Biochemist: The target is a MarR family transcriptional regulator from Bacillales, possibly just one domain of it.

Its sequence is: MHPNQSEFFHSINQFTRHFSKVLNESLVPLGLYAAQWTIIYRLKIGGPSTQKEISSYLGVEAPTMTRTLARLEKSGWITRTAGKDKREKLISLTDAAIQEYDNWLAAVRSSESNVLQNITEEEISTMITIMAKMRENMVPGT

The starting design, a 64-residue minibinder, is: MIDPKDFTLHDLVQFAAALSFLEYEAEMRKLGIEPTSEDMRRFNRAFMNRWFREFEEDEDDDDQ

Modelled complex:
């Protein structure tokens, strides 16, 4: 059991890194990196947010988030405004980012479709069920 | 992920981090060491931070 378990976990990690690289290569010609896309997506779905909220949601340390947000701002994809509290800055997508969003999303969706070639709906459903079971097993307990 | 548009790249990476921690946990237990909840949180943040830096970097930004 455990030899197959180790190979399975290794395969998931390798797939995740490979798919991340594919997405990064698809997004770079559109002016975006895969990690930046996670921020863009979060802002699109959740609206304006503080750096702390974005860092907490993505599980990324503050220095790394500060650097990435600075690059997104320099690229013209986000803007910072003072919130109601002077110490609070809200990060929002710019109009340029909103206009580009559909292009980024299409690139992401195309990459997803490519990796799902020859994967049946039944196989996808089974995989979703398996992942849900694994997530349940990660809850603290015996 | 019932709806594919609700499952994100970030969710995939977090799932990979959680599975990687399970391997770490098993190896530590083979050595007789029980990882704490704090060990898990540190592991997950380090994993996410490394992924984030790997998929955000451009060679043009080598001044850091």
């Amino acid at each position: 059991m455990h030899p197959n378990q180790s190979e399975f976990f290794h395969s998931i990690n390798q797939f995740t890194r490979h798919f991340s690289k594919v997405l990064n290569e698809s997004l770079v010609p559109l002016g975006l990196y895969a990690a930046q896309w996670t921020i863009i997506y979060r802002l699109k779905i959740g609206g304006p947010s503080t750096q702390k909220e974005i860092s907490s949601y993505l599980g990324v340390e503050a220095p790394t988030m500060t650097r990435t947000l600075a690059r997104l701002e320099k690229s013209g994809w986000i803007t910072r405004t003072a919130g109601k509290d002077k110490r609070e800055k809200l990060i929002s997508l710019t109009d340029a980012a909103i206009q580009e969003y559909d292009n980024w999303l299409a690139a992401v969706r195309s990459s997803e479709s490519n990796v799902l070639q020859n994967i049946t709906e039944e196989e996808i459903s089974t995989m979703i069920t398996i992942m849900a079971k694994m997530r349940e097993n990660m809850v603290p307990g015996t | 992920m019932i709806d594919p548009k609700d499952f994100t790249l970030h969710d995939l990476v977090q799932f990979a981090a959680a599975l990687s921690f399970l391997e770490y946990e098993a190896e530590m237990r083979k050595l007789g060491i029980e990882p704490t909840s704090e060990d898990m949180r540190r592991f997950n943040r380090a994993f996410m931070n490394r992924w984030f830096r790997e998929f955000e970097e451009d060679e043009d930004d080598d001044d850091q």

Where is the site?

Structural biologist: It is mostly helical. On the target it takes in a largely nonpolar surface around F9, I12 and M131, a pocket around A35, I39 and V60, and a basic patch at R67 and R71. The structures and binding outcomes we discuss all come from computation, and none is a measurement.

Biochemist: Take R to Q at position 45 with E to G at position 57. The binder's R45 only grazes the target's G59 and E61, while E57 forms a salt bridge with R67.

Structural biologist: This mutant is predicted to bind more tightly, so it becomes the parent, the design that further mutations build on. Q45 rests against the target's E61, and G57 gives up the salt bridge but hydrogen-bonds to R71 through its backbone. Glycine's flexibility may help the loop settle, though either mutation could be responsible.

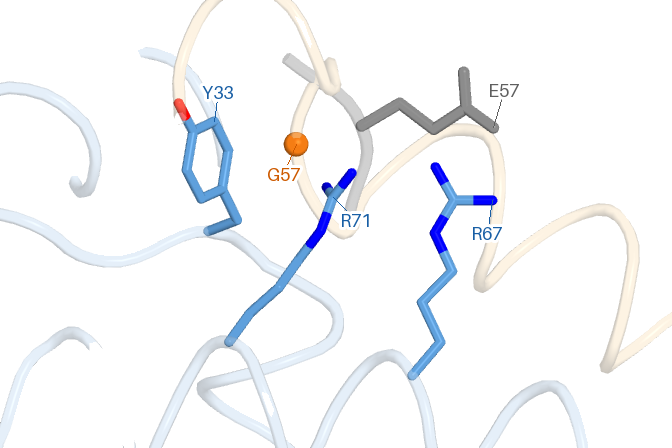
E to G at position 57 near the target's Y33, R67 and R71, with old side chains gray, new ones orange and target residues blue. Dashes in these pictures mark polar contacts in a single prediction; the discussion ignores those that don't recur across predictions.

Biochemist: What about F to I at position 7, L to G at position 19 and F to L at position 55? F7 touches the target's M131, L19 meets F9, I12, M134 and M138, and F55 lies along S20, K21, N24 and A34.

Structural biologist: They are predicted to be severely damaging. I7 still reaches the target's M131, but G19 hardly meets even F9, and L55 loses K21, N24 and a backbone hydrogen bond to A34. Lost packing may contribute, as may glycine's tendency to destabilize a helix.

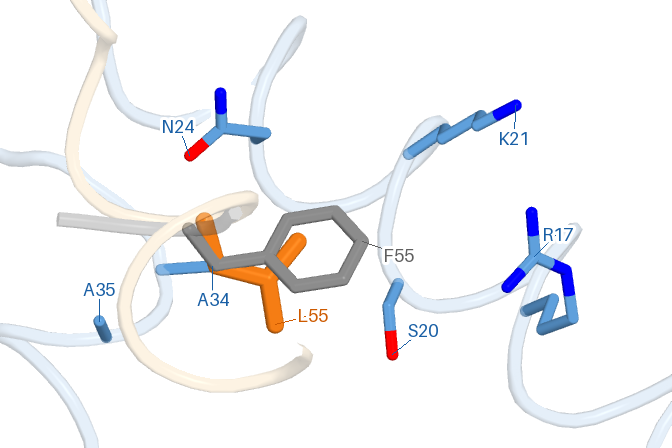
F to L at position 55, with the target's S20, K21, N24 and A34.

Biochemist: Suppose we try A to E at position 18 and N to S at position 49. A18 touches the target's M138, and N49 hydrogen-bonds to both the side chain and backbone of E61.

Structural biologist: The pair is predicted to be advantageous, giving a new parent. E18 keeps the target's M138 and adds a salt bridge to R135. S49 retains the bond to E61's backbone and also touches T64. Charge pairing and a snug small side chain are both plausible reasons.

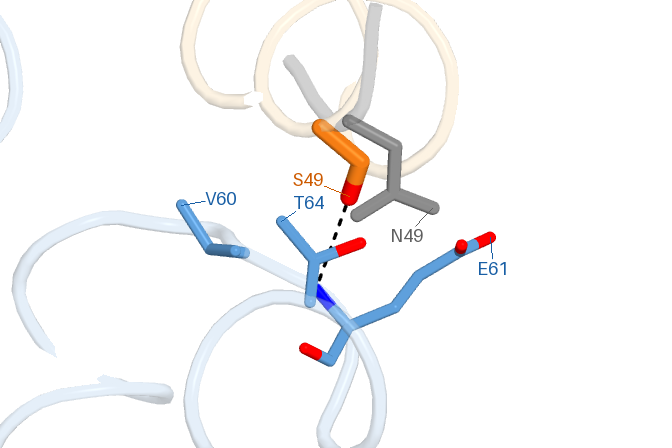
N to S at position 49, beside the target's V60, E61 and T64.

Biochemist: And K to L at position 5 with M to L at position 48? K5 just brushes the target's R109, and M48 sits against G59.

Structural biologist: Predicted binding is about the same, so the parent stays. L5 finds the target's I124 and I128, but L48 only skims L58, G59 and V60, and the binder's P4 loses I124. The gains and losses may cancel.

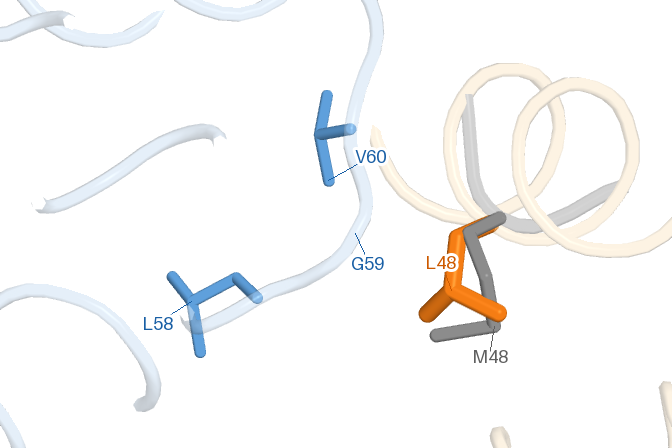
M to L at position 48, near the target's L58, G59 and V60.

Biochemist: Consider E to R at position 23 and F to M at position 52. E23 leans on the target's F9, and F52 occupies the pocket of A35, I39, V60, M65 and T68.

Structural biologist: Both are predicted to be tolerated, with no real gain, and neither is kept. R23 still touches the target's F9, while M52 keeps those pocket contacts and adds T64. A flexible, nonpolar methionine can apparently stand in for the ring.

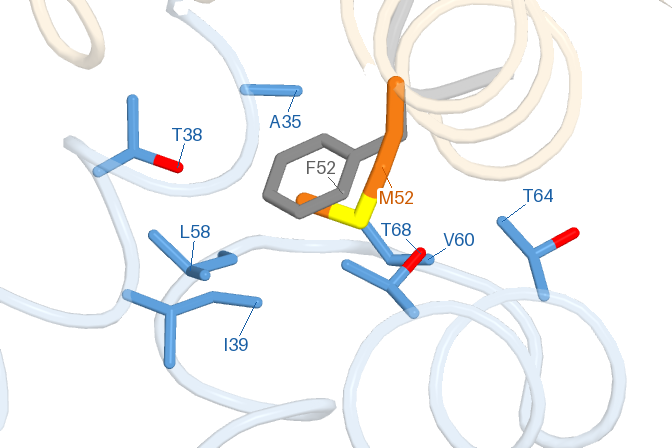
F to M at position 52, among the target's A35, I39, V60 and T68.

Biochemist: How about F to M at position 15 and A to L at position 16? The binder's F15 nestles among the target's I12, M131, M134 and R135, and A16 faces T16.

Structural biologist: This mutant is predicted to bind far more weakly. M15 loses the target's I12 and M134. L16 spreads onto I12 and N13, and the binder's S20 loses its hydrogen bond to N13. I suspect an underfilled space at 15, crowding at 16, or both.

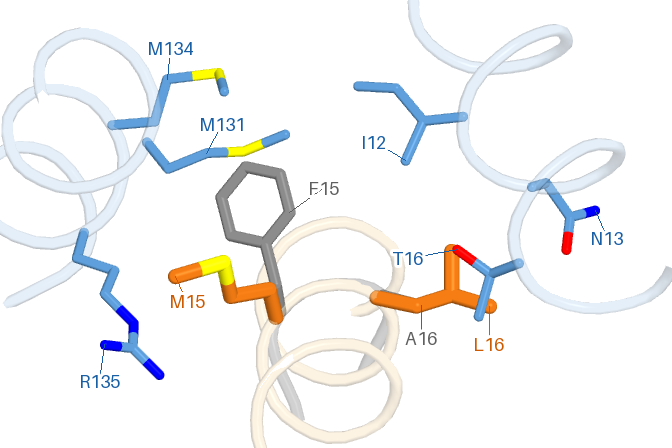
F to M at position 15 and A to L at position 16, with the target's I12, N13, M131 and M134.

Biochemist: What follows from V to A at position 13 with L to V at position 22? V13 has only glancing contact with the target's T16 and S20, while L22 touches F9 and M138.

Structural biologist: That combination is expected to hurt. A13 scarcely reaches the target's T16, and V22 keeps F9 but loses M138. Trimming both may loosen the first helix's fit, although the contacts don't show which mutation matters.

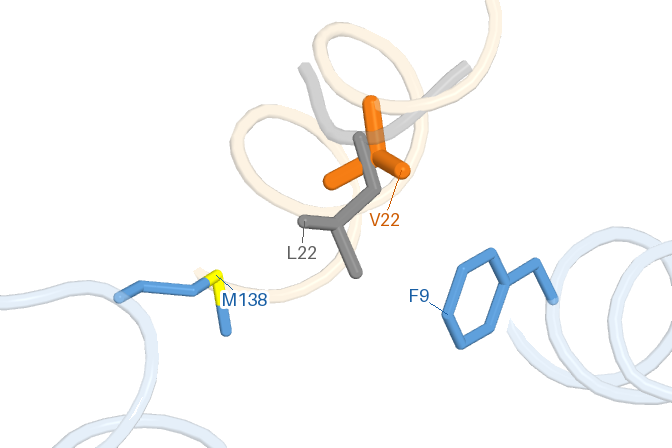
L to V at position 22, near the target's F9 and M138.

Biochemist: Now F to W at position 7, E to K at position 18 and E to M at position 56. F7 touches the target's I128 and M131. E18 pairs with R135, and E56 pairs with R67 and hydrogen-bonds to T68.

Structural biologist: The mutant is predicted to bind more weakly. W7 loses the target's I128, K18 loses R135, and M56 stays against R67 and T68 without the salt bridge or hydrogen bond. Removing acids beside arginines is a likely cost, especially when a positive lysine takes the place of one.

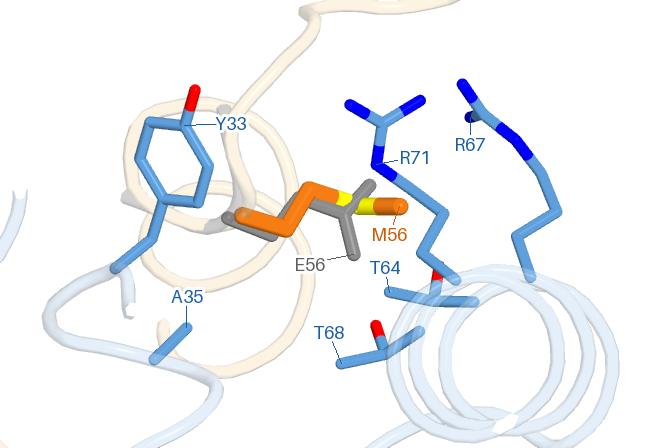
E to M at position 56, beside the target's R67, T68 and R71.

Biochemist: What of L to I at position 12 and S to Y at position 49? L12 lies against the target's F15, T16 and F19, and S49 bonds to E61's backbone.

Structural biologist: Together they are predicted to be damaging. I12 keeps the same neighbors, whereas Y49 loses the target's E61 and touches only T64. The ring is probably too large to place its hydroxyl where serine did, though isoleucine's branching could also matter.

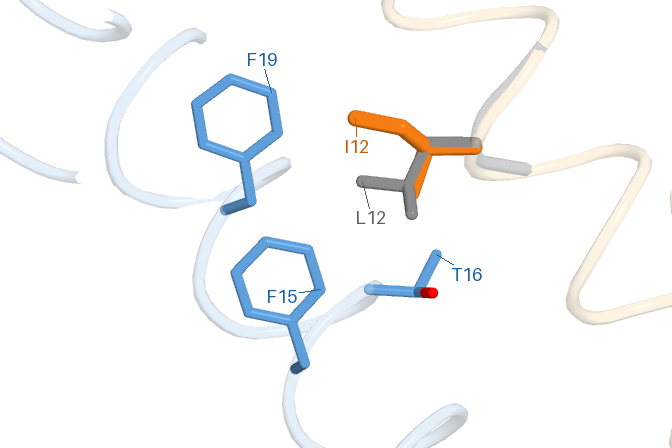
L to I at position 12, with the target's F15, T16 and F19.

Biochemist: Then S to T at position 49, with D to A at position 61? S49 touches the target's E61 and T64, and the binder's D61 has no lasting contact.

Structural biologist: These are predicted to be tolerated, without improving on the parent, which stays. T49 preserves serine's contacts, including the backbone hydrogen bond, and A61 also has no steady partner. A small hydroxyl side chain seems to suit position 49.

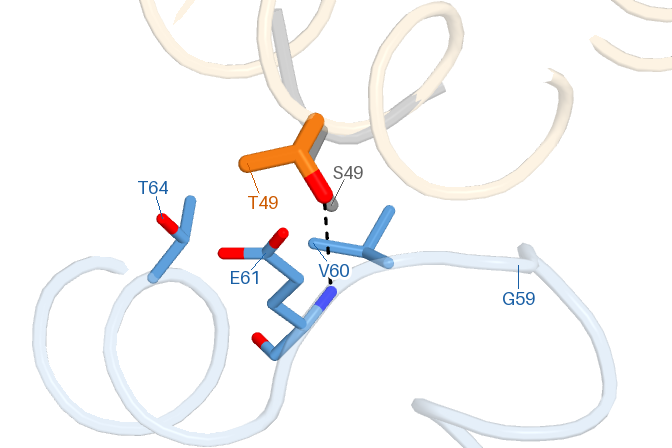
S to T at position 49, beside the target's E61 and T64.

Biochemist: Take L to F at position 22 and E to D at position 56. L22 meets the target's F9 and M138, while E56 engages R67, T68 and R71.

Structural biologist: Little change in binding is predicted, and the parent is retained. F22 touches the same pair. D56 still hydrogen-bonds to the target's T68, but its salt bridge is with R71 instead of R67. Either arginine seems an adequate partner.

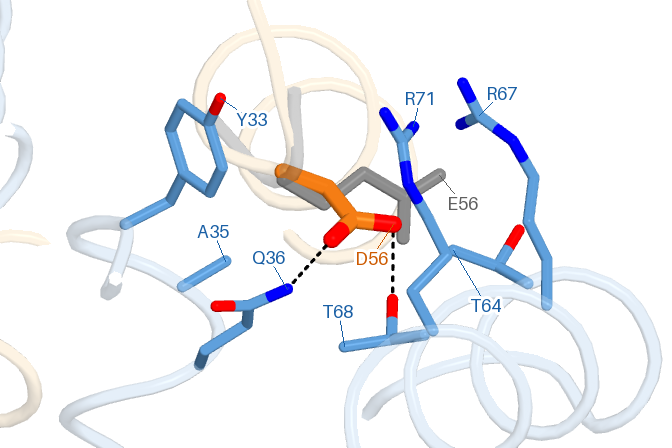
E to D at position 56, with the target's R67, T68 and R71.

Biochemist: What about S to I at position 49, E to S at position 56 and E to D at position 59? S49 bonds to the target's E61, and both glutamates form salt bridges with R67.

Structural biologist: Those mutations are expected to hurt. I49 touches the target's E61 without the hydrogen bond, S56 keeps only a backbone bond to R71, and D59 has no stable contact. The binder's D58 picks up both arginines, but that apparently doesn't make up for the lost polar contacts.

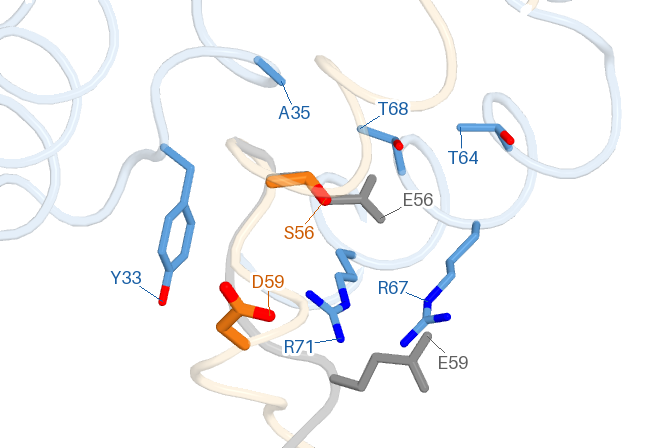
E to S at position 56 and E to D at position 59, near the target's R67, T68 and R71.

Biochemist: Consider L to A at position 9, F to Y at position 52 and E to I at position 59. L9 touches the target's L23, F52 fills the pocket by I39, and E59 pairs with R67.

Structural biologist: Binding is predicted to be much weaker. A9 only brushes the target's F19 and L23, and I59 loses the salt bridge. Y52 hydrogen-bonds to T38 and touches L58, but leaves M65 and T68. Its hydroxyl may shift the ring unfavorably, though all three mutations give something up.

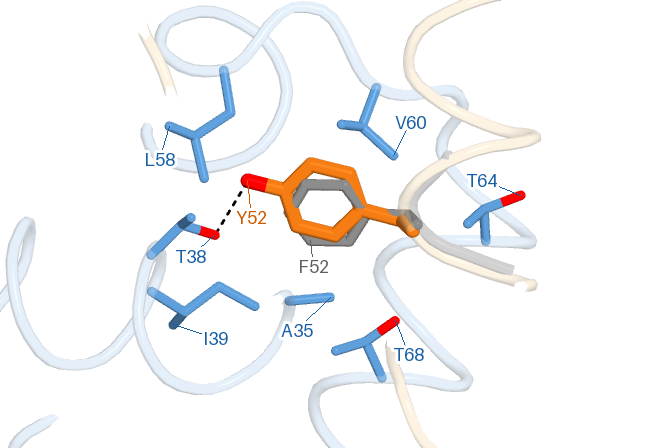
F to Y at position 52, among the target's A35, T38, I39, L58 and T68.

Biochemist: And V to A at position 13 with F to L at position 52? V13 skims the target's T16 and S20, and F52's pocket includes I39 and M65.

Structural biologist: This pair is predicted to be damaging. L52 touches the target's T64 but loses I39 and M65, so it may be too short for the pocket. A13 barely reaches T16. It has now appeared in two mutants predicted to bind more weakly, so it may share the blame.

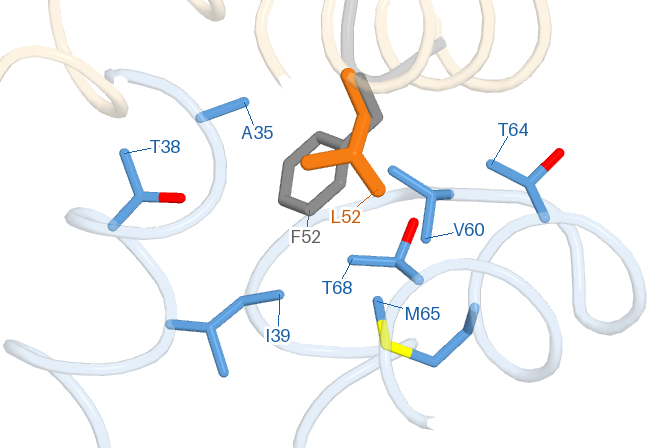
F to L at position 52, with the target's I39, V60, T64 and M65.

Biochemist: Suppose we make L to R at position 12 and F to I at position 15. L12 rests on the target's F15, T16 and F19, while the binder's F15 contacts I12, M131, M134 and R135.

Structural biologist: That is expected to hurt badly. R12 forms a salt bridge with the target's E112 and keeps F19, but leaves F15 and T16. I15 retains only M131. A new charge pair probably cannot replace so much nonpolar packing.

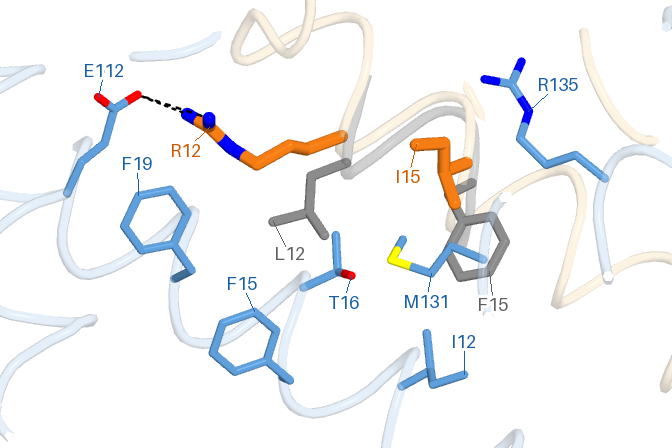
L to R at position 12 and F to I at position 15, with the target's I12, F15, E112 and M131.

Biochemist: What about L to A at position 19, L to V at position 22 and E to D at position 56? L19 touches the target's F9, I12 and M134, L22 meets F9 and M138, and E56 pairs with R67.

Structural biologist: The mutant is predicted to bind more tightly and becomes the parent. A19 keeps the target's F9 and I12, V22 holds both F9 and M138, and D56 pairs with R71. The binder's D11 gains a backbone hydrogen bond to R135. Alanine, unlike glycine, favors a helix, and the smaller side chains may let this one sit closer. V22 and D56 each appeared earlier without a gain, so A19 or the combination may be responsible.

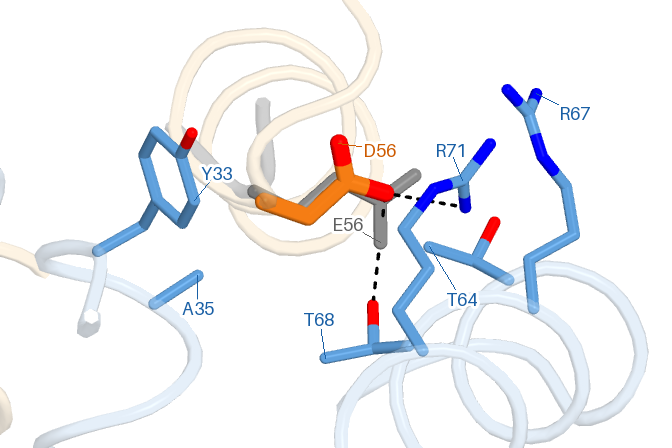
E to D at position 56, near the target's T64, R67, T68 and R71.

Biochemist: Which design comes out best overall?

Structural biologist: That last mutant, which carries E18, A19, V22, Q45, S49, D56 and G57. It is predicted to bind far more tightly than the starting design, with a confidently modelled interface.

Its sequence is: MIDPKDFTLHDLVQFAAEASFVEYEAEMRKLGIEPTSEDMRRFNQAFMSRWFREFDGDEDDDDQ

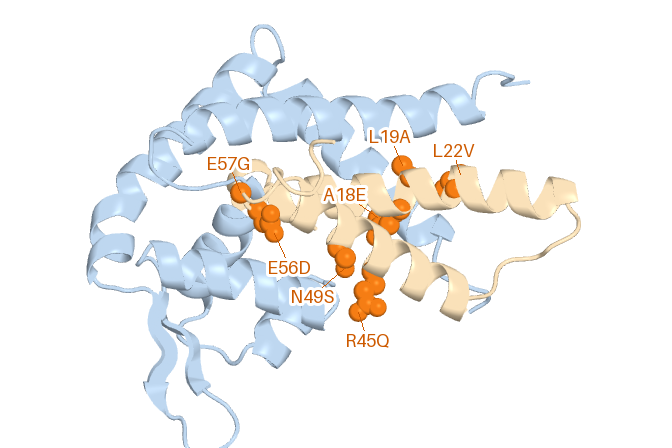
The whole final complex, with the target pale blue, the binder pale orange and side chains that differ from the start as orange spheres.

Biochemist: So what does this target want from a binder?

Structural biologist: The predictions favor nonpolar anchors with well-placed polar groups around them, though every mutation was tried in company. On the binder's first helix, they favor leucines at 9 and 12 and phenylalanine at 15, against the target's I12, F19, L23 and M131. Alanine suits 16, and alanine at 19 works with valine at 22. Further along, they favor phenylalanine or methionine at 52 for the pocket by I39, with W51 and F55 beside the target's S20.

The polar preferences are an acid at binder position 18 for the target's R135, another at 56 for R67 or R71, and serine or threonine at 49 for E61's backbone. The predictions argue against shrinking the anchors, putting a charge at 12 or glycine at 19, placing large side chains at 49, and removing the acids at 18 and 56.